The target was a bacterial HepT-like domain-containing protein.

Target sequence: MTLASLTILLVREAKELEQTVNLCAARLDRRHEFAASGTEDILADSMAACLHSFYTGLESLLETIAQEFDELPQGTQWHKKLLLLMSSAAPGIRPAVLSESTCAMLDEFRAFRHLFRNLYVHSLRPERIFILAASLEPTWRAVKSDLTEFQQFLEGMNGTGRH

Starting minibinder: MFENLSPEERRRLERRYRREFRYYAREFDKIEKALSSGKISKEDKKALLEALKSLESRLVKLYGFTDDPELMKALDDVLDEIEDLADKYKRQ

The predicted pose of the binder on its target:
Amino acid sequence: MTLASLTILLVREAKELEQTVNLCAARLDRRHEFAASGTEDILADSMAACLHSFYTGLESLLETIAQEFDELPQGTQWHKKLLLLMSSAAPGIRPAVLSESTCAMLDEFRAFRHLFRNLYVHSLRPERIFILAASLEPTWRAVKSDLTEFQQFLEGMNGTGRH
Amino acid sequence: MFENLSPEERRRLERRYRREFRYYAREFDKIEKALSSGKISKEDKKALLEALKSLESRLVKLYGFTDDPELMKALDDVLDEIEDLADKYKRQ
Repeated sequence: MTLASLTILLVREAKELEQTVNLCAARLDRRHEFAASGTEDILADSMAACLHSFYTGLESLLETIAQEFDELPQGTQWHKKLLLLMSSAAPGIRPAVLSESTCAMLDEFRAFRHLFRNLYVHSLRPERIFILAASLEPTWRAVKSDLTEFQQFLEGMNGTGRH
Repeated sequence: MFENLSPEERRRLERRYRREFRYYAREFDKIEKALSSGKISKEDKKALLEALKSLESRLVKLYGFTDDPELMKALDDVLDEIEDLADKYKRQ
């Protein structure tokens, strides 16, 4: 894929992720309505799906970036290794894609995959889902800021910023 | 909240979770060694992968119930290893 095509993909995928985050945040803001109607468990299921969709979509974007600049992680703990890779600069090739602090926030979303992947989401205490969901907006703001800086790097490599 | 446990009841429950984790972690090590031995029958491989899935289910439940951050981290590490191992041998 060309760097120009990667830049377009990054902008498009970031827009899709933000729409997911905004939808989930709006639903979470109405938590008291779900509690009042006795349907807070339905909201918790909706939040769990949102958290999974957010992280899966972001991870796919990070994989695409790594395919253009790096060797993809292989073997055990691949999901953790991808976040570590994205928080590391490749000297002479690319800056870090995400800050270390952003990756620390994302690690909780990566770990949430275990519960969703194994169909035991109903074993979760709903409050733990709501705590992670409450962190979604600030996590997204950190990710968006870092991806915007990386987008500027990509635009510089396309020759528009070199001169 | 969903559970109104006293602090002592919570501590007793967390001690049980840590004990269960240590048992399941040892069972995982046995399964991993058996799968990586290189001389397992197709039937034995199937049985080991089924045991791995059962073990994963038990560990996920612990992960959902514990409030102990150190245990949560240990569970996350083992669950990632189980996922990677299962993916490796499903492709073969």

All structures and binding changes described here were computed predictions, and none was measured in the lab.

The first step combined F2Y, E56V, M72L and D80L. On the binder, Phe2 had no lasting contact and Met72 only grazed the target's Arg128. Glu56 formed a salt bridge with target Arg117 and lay against Asn118, while Asp80 paired with target Lys80, Arg110 and Arg113. Predicted binding was reduced, and the variant could not be placed reliably on the target. Removing acids from a basic surface was a plausible cause, though no single substitution could be blamed.

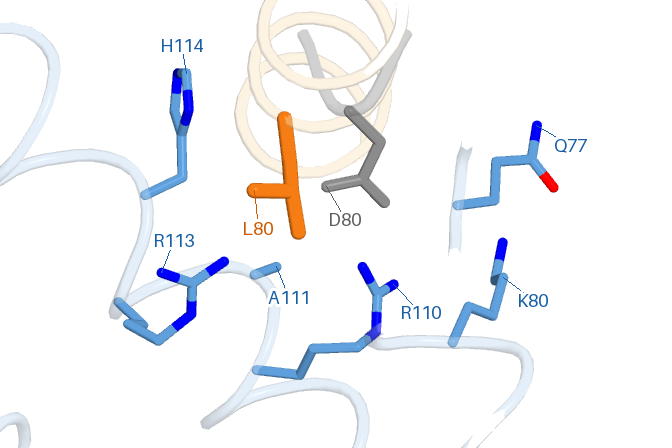
D80L near target Lys80, Arg110 and Arg113, with the old side chain gray, the new one orange and target residues blue. In every panel, a dashed line is a polar contact in that particular model; the description keeps to bonds found in a majority of the models.

Next, F2Y was tried alone, at a binder loop position with no persistent target contact. Predicted binding was essentially unchanged, and the starting design was retained. Tyr2 rested against the target's Arg125, but that contact apparently added little.

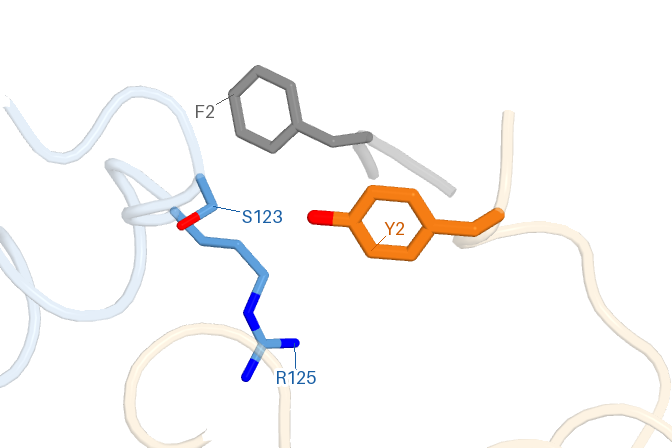
F2Y near target Ser123 and Arg125, with the old binder laid onto the new pose.

D76H replaced an aspartate in the binder's third helix that formed salt bridges with target Lys80 and Arg110, hydrogen-bonded to His114 and sat near the like-charged Asp107. Computed binding went down, and no dependable complex emerged. The salt bridges probably mattered more than any relief from repulsion by Asp107.

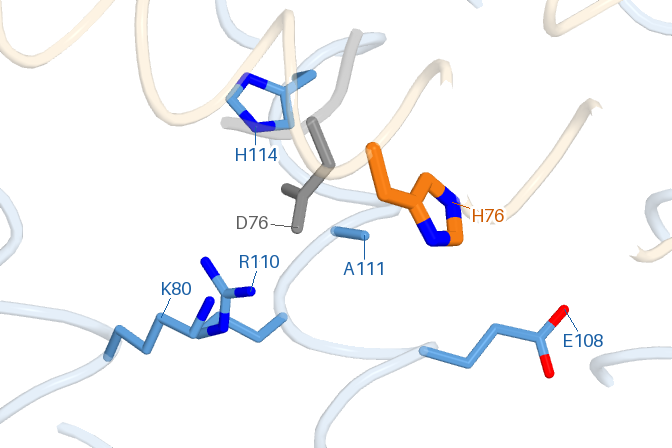
D76H near target Lys80, Arg110 and His114.

D80E lengthened the binder acid that paired with target Lys80, Arg110 and Arg113. The substitution was expected to enhance affinity and was carried forward. Glu80 gave up the lysine salt bridge, kept those to the arginines and packed against target His79 and His114, while binder Asp77 gained a backbone hydrogen bond with target Gln77. The extra methylene likely added packing while preserving a favorable charge.

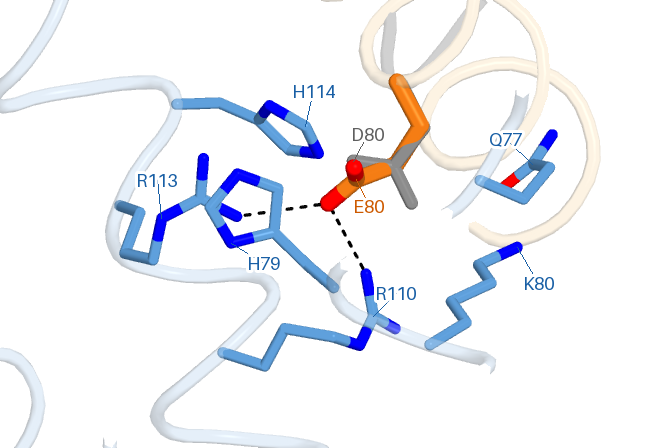
D80E among target His79, Arg110, Arg113 and His114.

In the binder's second helix, E56F put an aromatic ring in place of the glutamate that paired with target Arg117 and leaned on Asn118. Relative to the best design so far, predicted binding was reduced. Phe56 only brushed target His114 and Asn118, suggesting that the rigid ring fitted too poorly to repay the lost salt bridge.

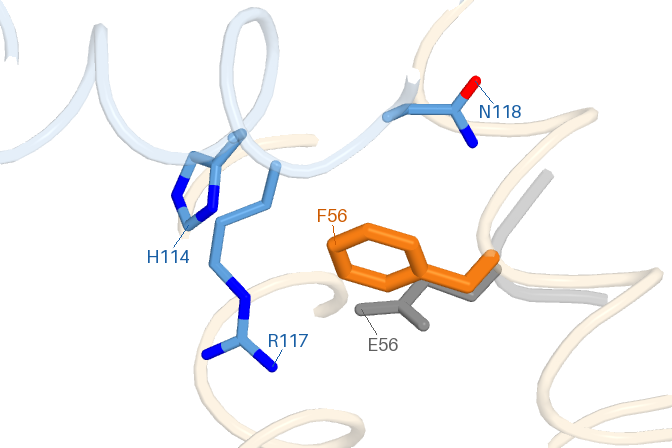
E56F near target His114, Arg117 and Asn118.

E80T shortened and neutralized binder Glu80, which had bridged to target Arg110 and Arg113 and lain against His79 and His114. Computed binding went down, so glutamate stayed. Thr80 touched only the target's Gln77 and probably lacked both the charge and the reach to engage the arginines.

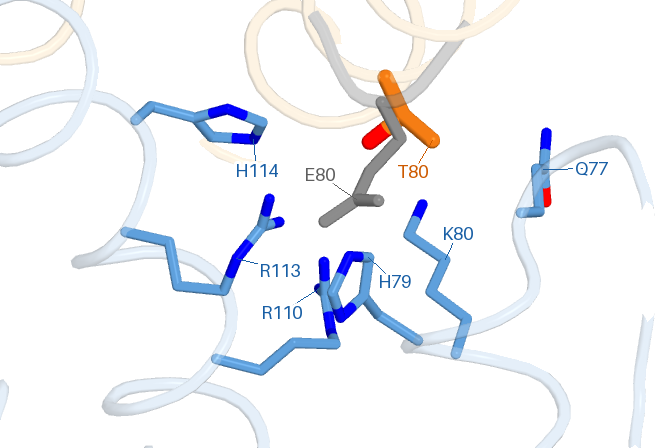
E80T near target Gln77, Arg110 and Arg113.

V60A trimmed a valine in the binder's second helix that sat against target Leu115 and Asn118. Predicted binding was improved, making this the best design so far. Ala60 kept the contact with Asn118 and met Leu119 in place of Leu115. The smaller side chain may have let the helix settle more comfortably against the target.

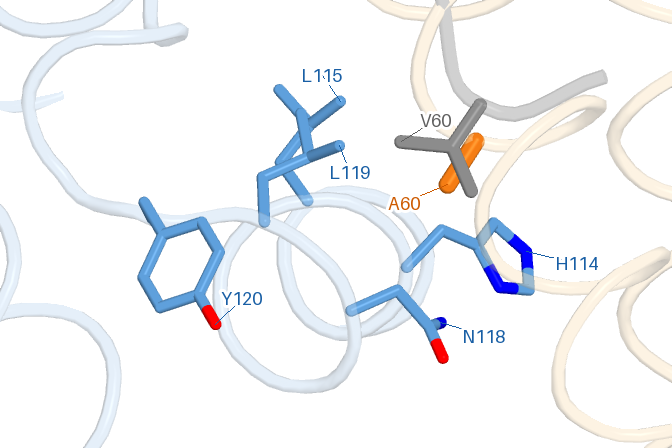
V60A beside target Leu115, Asn118 and Leu119.

D87E extended an acid in the binder's third helix that had no consistent partner on the target. Computed binding stayed about level, and the substitution was dropped. Glu87 found no partner either, so its extra reach seemed to offer nothing.

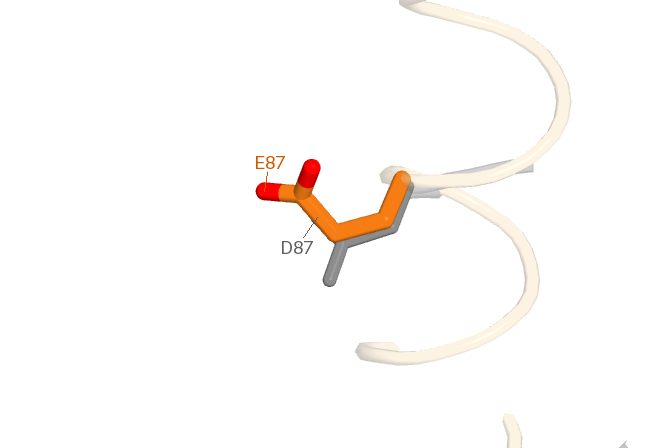
D87E, with no target residue close enough to be drawn.

F65Y added a hydroxyl to binder Phe65, which lay against target Arg125 and shared a backbone hydrogen bond with it. Predicted binding was about the same, and the substitution was set aside. Tyr65 reproduced the old contacts, suggesting that the hydroxyl had little to do in this setting.

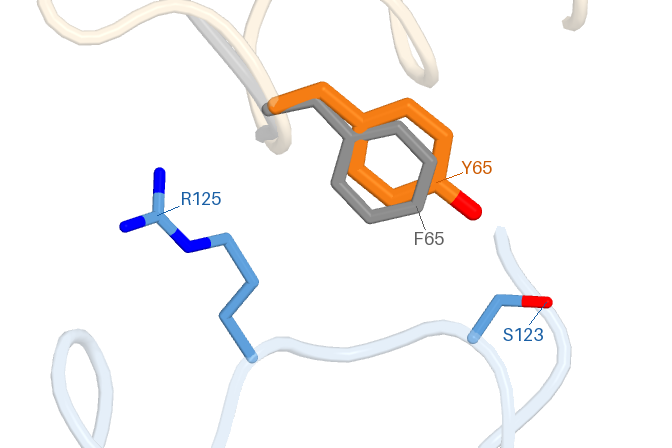
F65Y beside target Ser123 and Arg125.

The next step combined E56M, K61F, G64A and F65Y along the binder's second helix. Glu56 had engaged target Arg117 and Asn118, Lys61 had skimmed target Leu119, and Gly64 and Phe65 had made backbone hydrogen bonds with target Arg128 and Arg125, respectively. Computed binding went up, and all four substitutions were kept.

Met56 lay against target Asn118, while Phe61 made only glancing contact. Ala64 added a backbone hydrogen bond with target Arg125, and Tyr65 bonded to the backbone of target Ser123. Elsewhere, binder Glu83 gained contacts with target His114 and Arg117, while binder Asp67 lost its salt bridge to target Arg125. The interface seemed to have settled differently, but this step could not show which substitution was responsible.

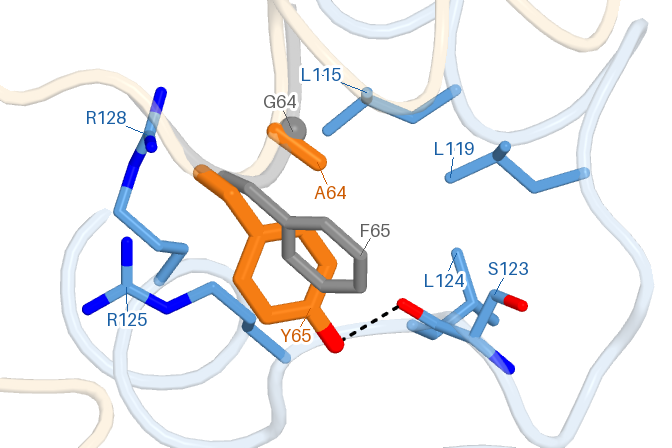
G64A and F65Y near target Ser123, Arg125 and Arg128.

D76S, E83Y, D84Q and D87E together altered the acidic face of the binder's third helix. Asp76 had paired with target Lys80 and Arg110, and Glu83 with target Arg113, besides touching His114, Arg117 and Asn118. Asp84 had hydrogen-bonded to target Gln77 and Trp78, and Asp87 by now reached target Arg117. Predicted binding was sharply reduced, with no trustworthy bound arrangement. Stripping so much negative charge was the likely cause, although the individual effects could not be separated.

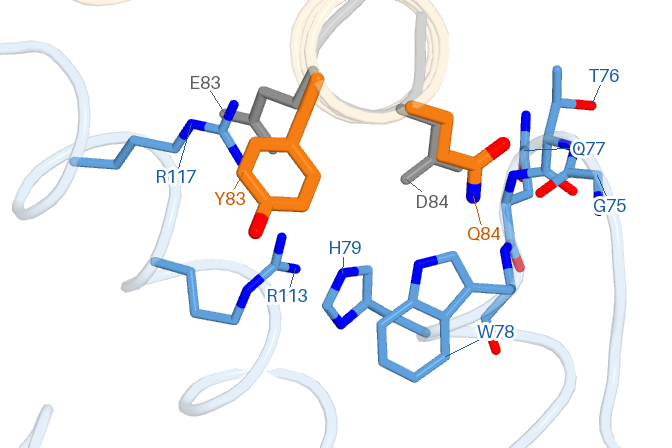
E83Y and D84Q near target Gln77, Trp78, Arg113 and Arg117, with the variant laid onto the earlier design's pose.

Another step joined S57D, Y63F, E80D and D87F. Binder Ser57 had bonded to the backbone of target Asn118, and Tyr63 had rested on target His114 and Leu115. Glu80 had paired with target Arg110 and Arg113, and Asp87 with target Arg117. The combination was expected to reduce affinity greatly. Asp57 scarcely reached Asn118, Phe63 shifted from His114 toward target Ala111, and Phe87 made no lasting contact. Asp80 kept the salt bridges but lost glutamate's packing. Several losses probably added up.

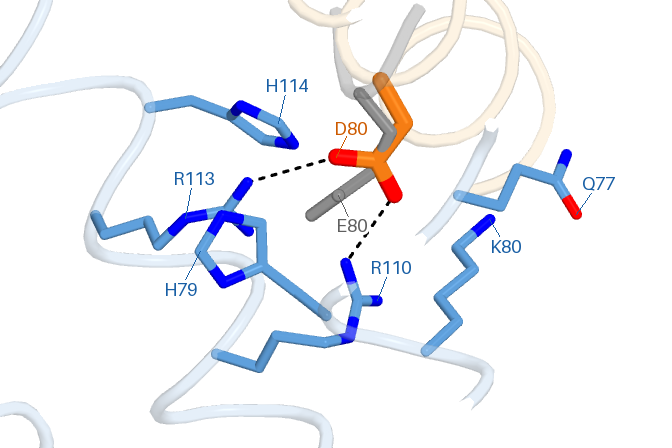
E80D among target His79, Arg110, Arg113 and His114.

M56E restored the original glutamate where binder Met56 lay against target Asn118. Computed binding went down, so methionine stayed. Glu56 regained its salt bridge to target Arg117, but binder Glu83 lost its contacts with target His114. Since phenylalanine had earlier fared worse than glutamate, hydrophobicity alone did not explain the preference. Flexible methionine may have allowed a better fit across the wider interface.

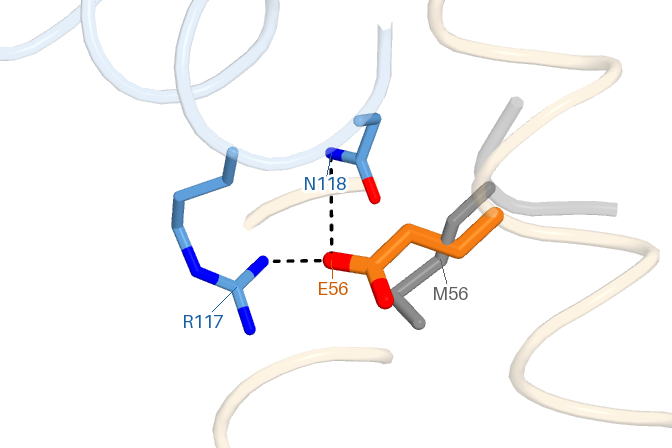
M56E beside target Arg117 and Asn118.

E80K reversed the charge of binder Glu80, which bridged to target Arg110 and Arg113 while nestling among Gln77, His79, Lys80 and His114. Computed binding went down steeply, and the binder's placement became uncertain. A lysine was probably repelled by this cluster of positive charges.

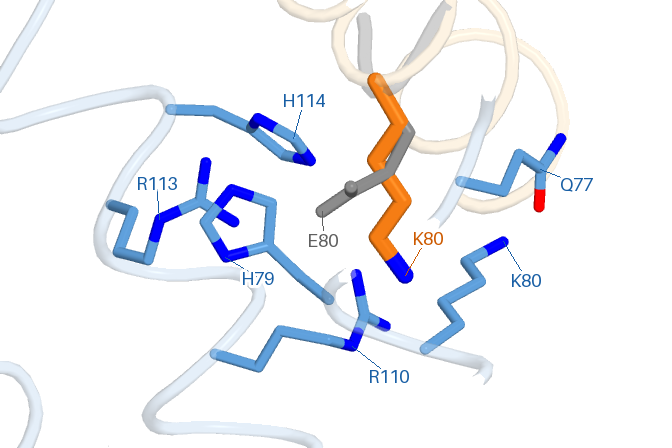
E80K near target Lys80, Arg110 and Arg113, with the variant laid onto the earlier design's pose.

Y63R exchanged the binder ring that covered target His114 and Leu115 for an arginine. Predicted binding was greatly reduced, leaving no reliable complex to inspect. The substitution likely sacrificed aromatic packing while bringing a positive charge near the target's Arg128.

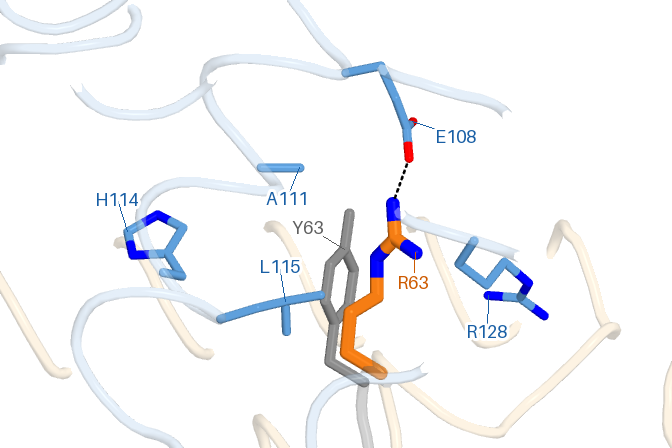
Y63R near target His114, Leu115 and Arg128.

F2W enlarged the binder's loop residue Phe2, which still had no regular contact with the target. Expected affinity hardly moved, and phenylalanine was retained. Like tyrosine before it, Trp2 leaned on target Arg125, again suggesting that this contact was worth little.

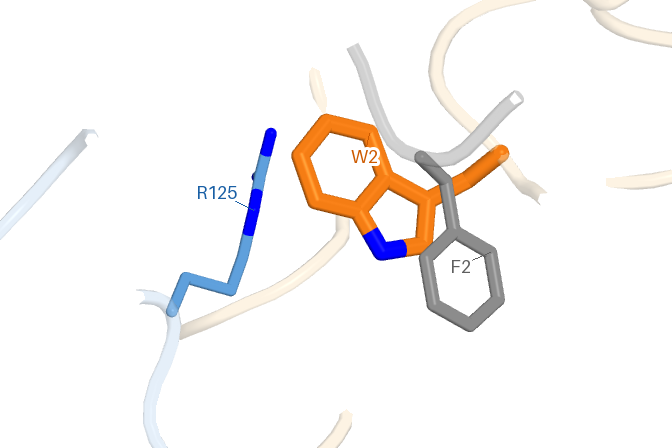
F2W beside target Arg125.

M56N, E80R, E83A and D87Y were then made together. Binder Met56 had touched target Asn118, while Glu80, Glu83 and Asp87 had between them formed salt bridges with target Arg110, Arg113 and Arg117. Computed binding went far down, and the variant had no well-defined position on the target. Charge reversal at position 80 was a likely contributor, given the lysine result, but the other substitutions could also have mattered.

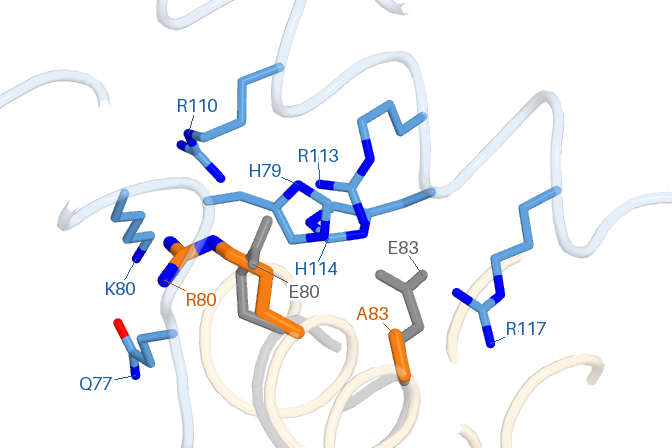
E80R and E83A near target Arg110, Arg113 and Arg117, with the variant laid onto the earlier design's pose.

E81D shortened a glutamate in the binder's third helix that rested against target Thr76. Predicted binding was effectively unchanged, so the best design so far stood. Asp81 hydrogen-bonded to target Gln77 while binder Asp84 lost its bond to target Trp78, perhaps an even trade.

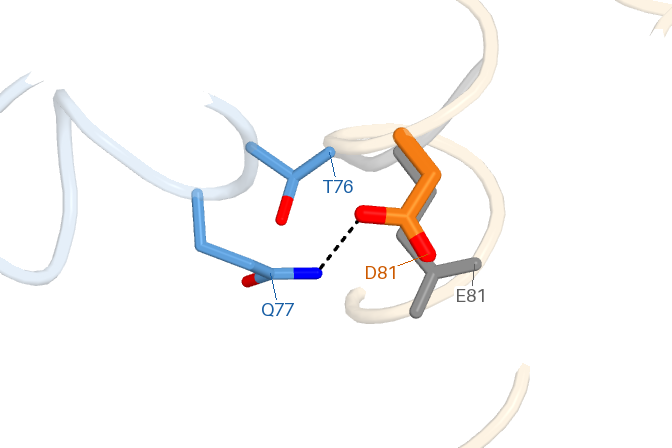
E81D beside target Thr76 and Gln77.

The best design overall carried E56M, V60A, K61F, G64A, F65Y and D80E. Its predicted binding was greatly improved over the start, and its interface was modelled with confidence.

Final sequence: MFENLSPEERRRLERRYRREFRYYAREFDKIEKALSSGKISKEDKKALLEALKSLMSRLAFLYAYTDDPELMKALDDVLEEIEDLADKYKRQ

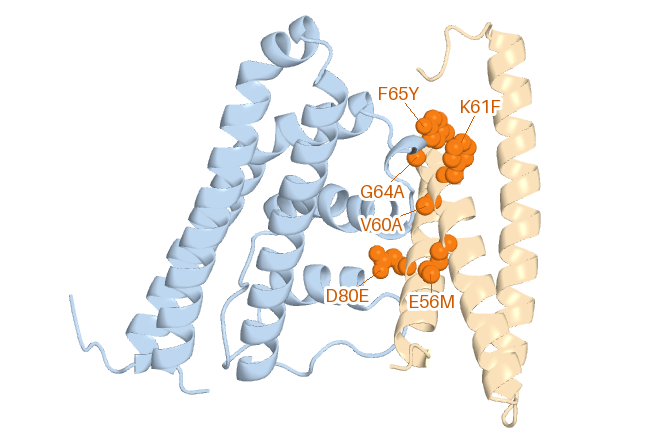
The final complex, with the target pale blue, the binder pale orange and side chains that differ from the start shown as orange spheres.

The predictions favored an acidic binder helix facing the target's Lys80, Arg110, Arg113 and Arg117. The clearest evidence was for binder Asp76 and Glu80, with glutamate at 80 apparently supplying both charge and packing. Binder Glu83, Asp84 and Asp87 extended this polar network, although their charges were only ever removed alongside other substitutions.

On the binder's second helix, the predictions favored a close fit against the target's His114, Leu115, Asn118 and Leu119, with flexible methionine at 56, small alanine at 60 and aromatic tyrosine at 63. Ala64 and Tyr65 made hydrogen bonds around target Ser123, Arg125 and Arg128, but neither they nor Phe61 were shown to help alone. The changes to avoid were positive charge at binder positions 63 or 80, loss of the acid at 76 or 80, and phenylalanine at 56. An added contact did not guarantee better predicted binding: larger rings at position 2 brought no gain, and methionine at 56 was preferred to a glutamate that formed a salt bridge.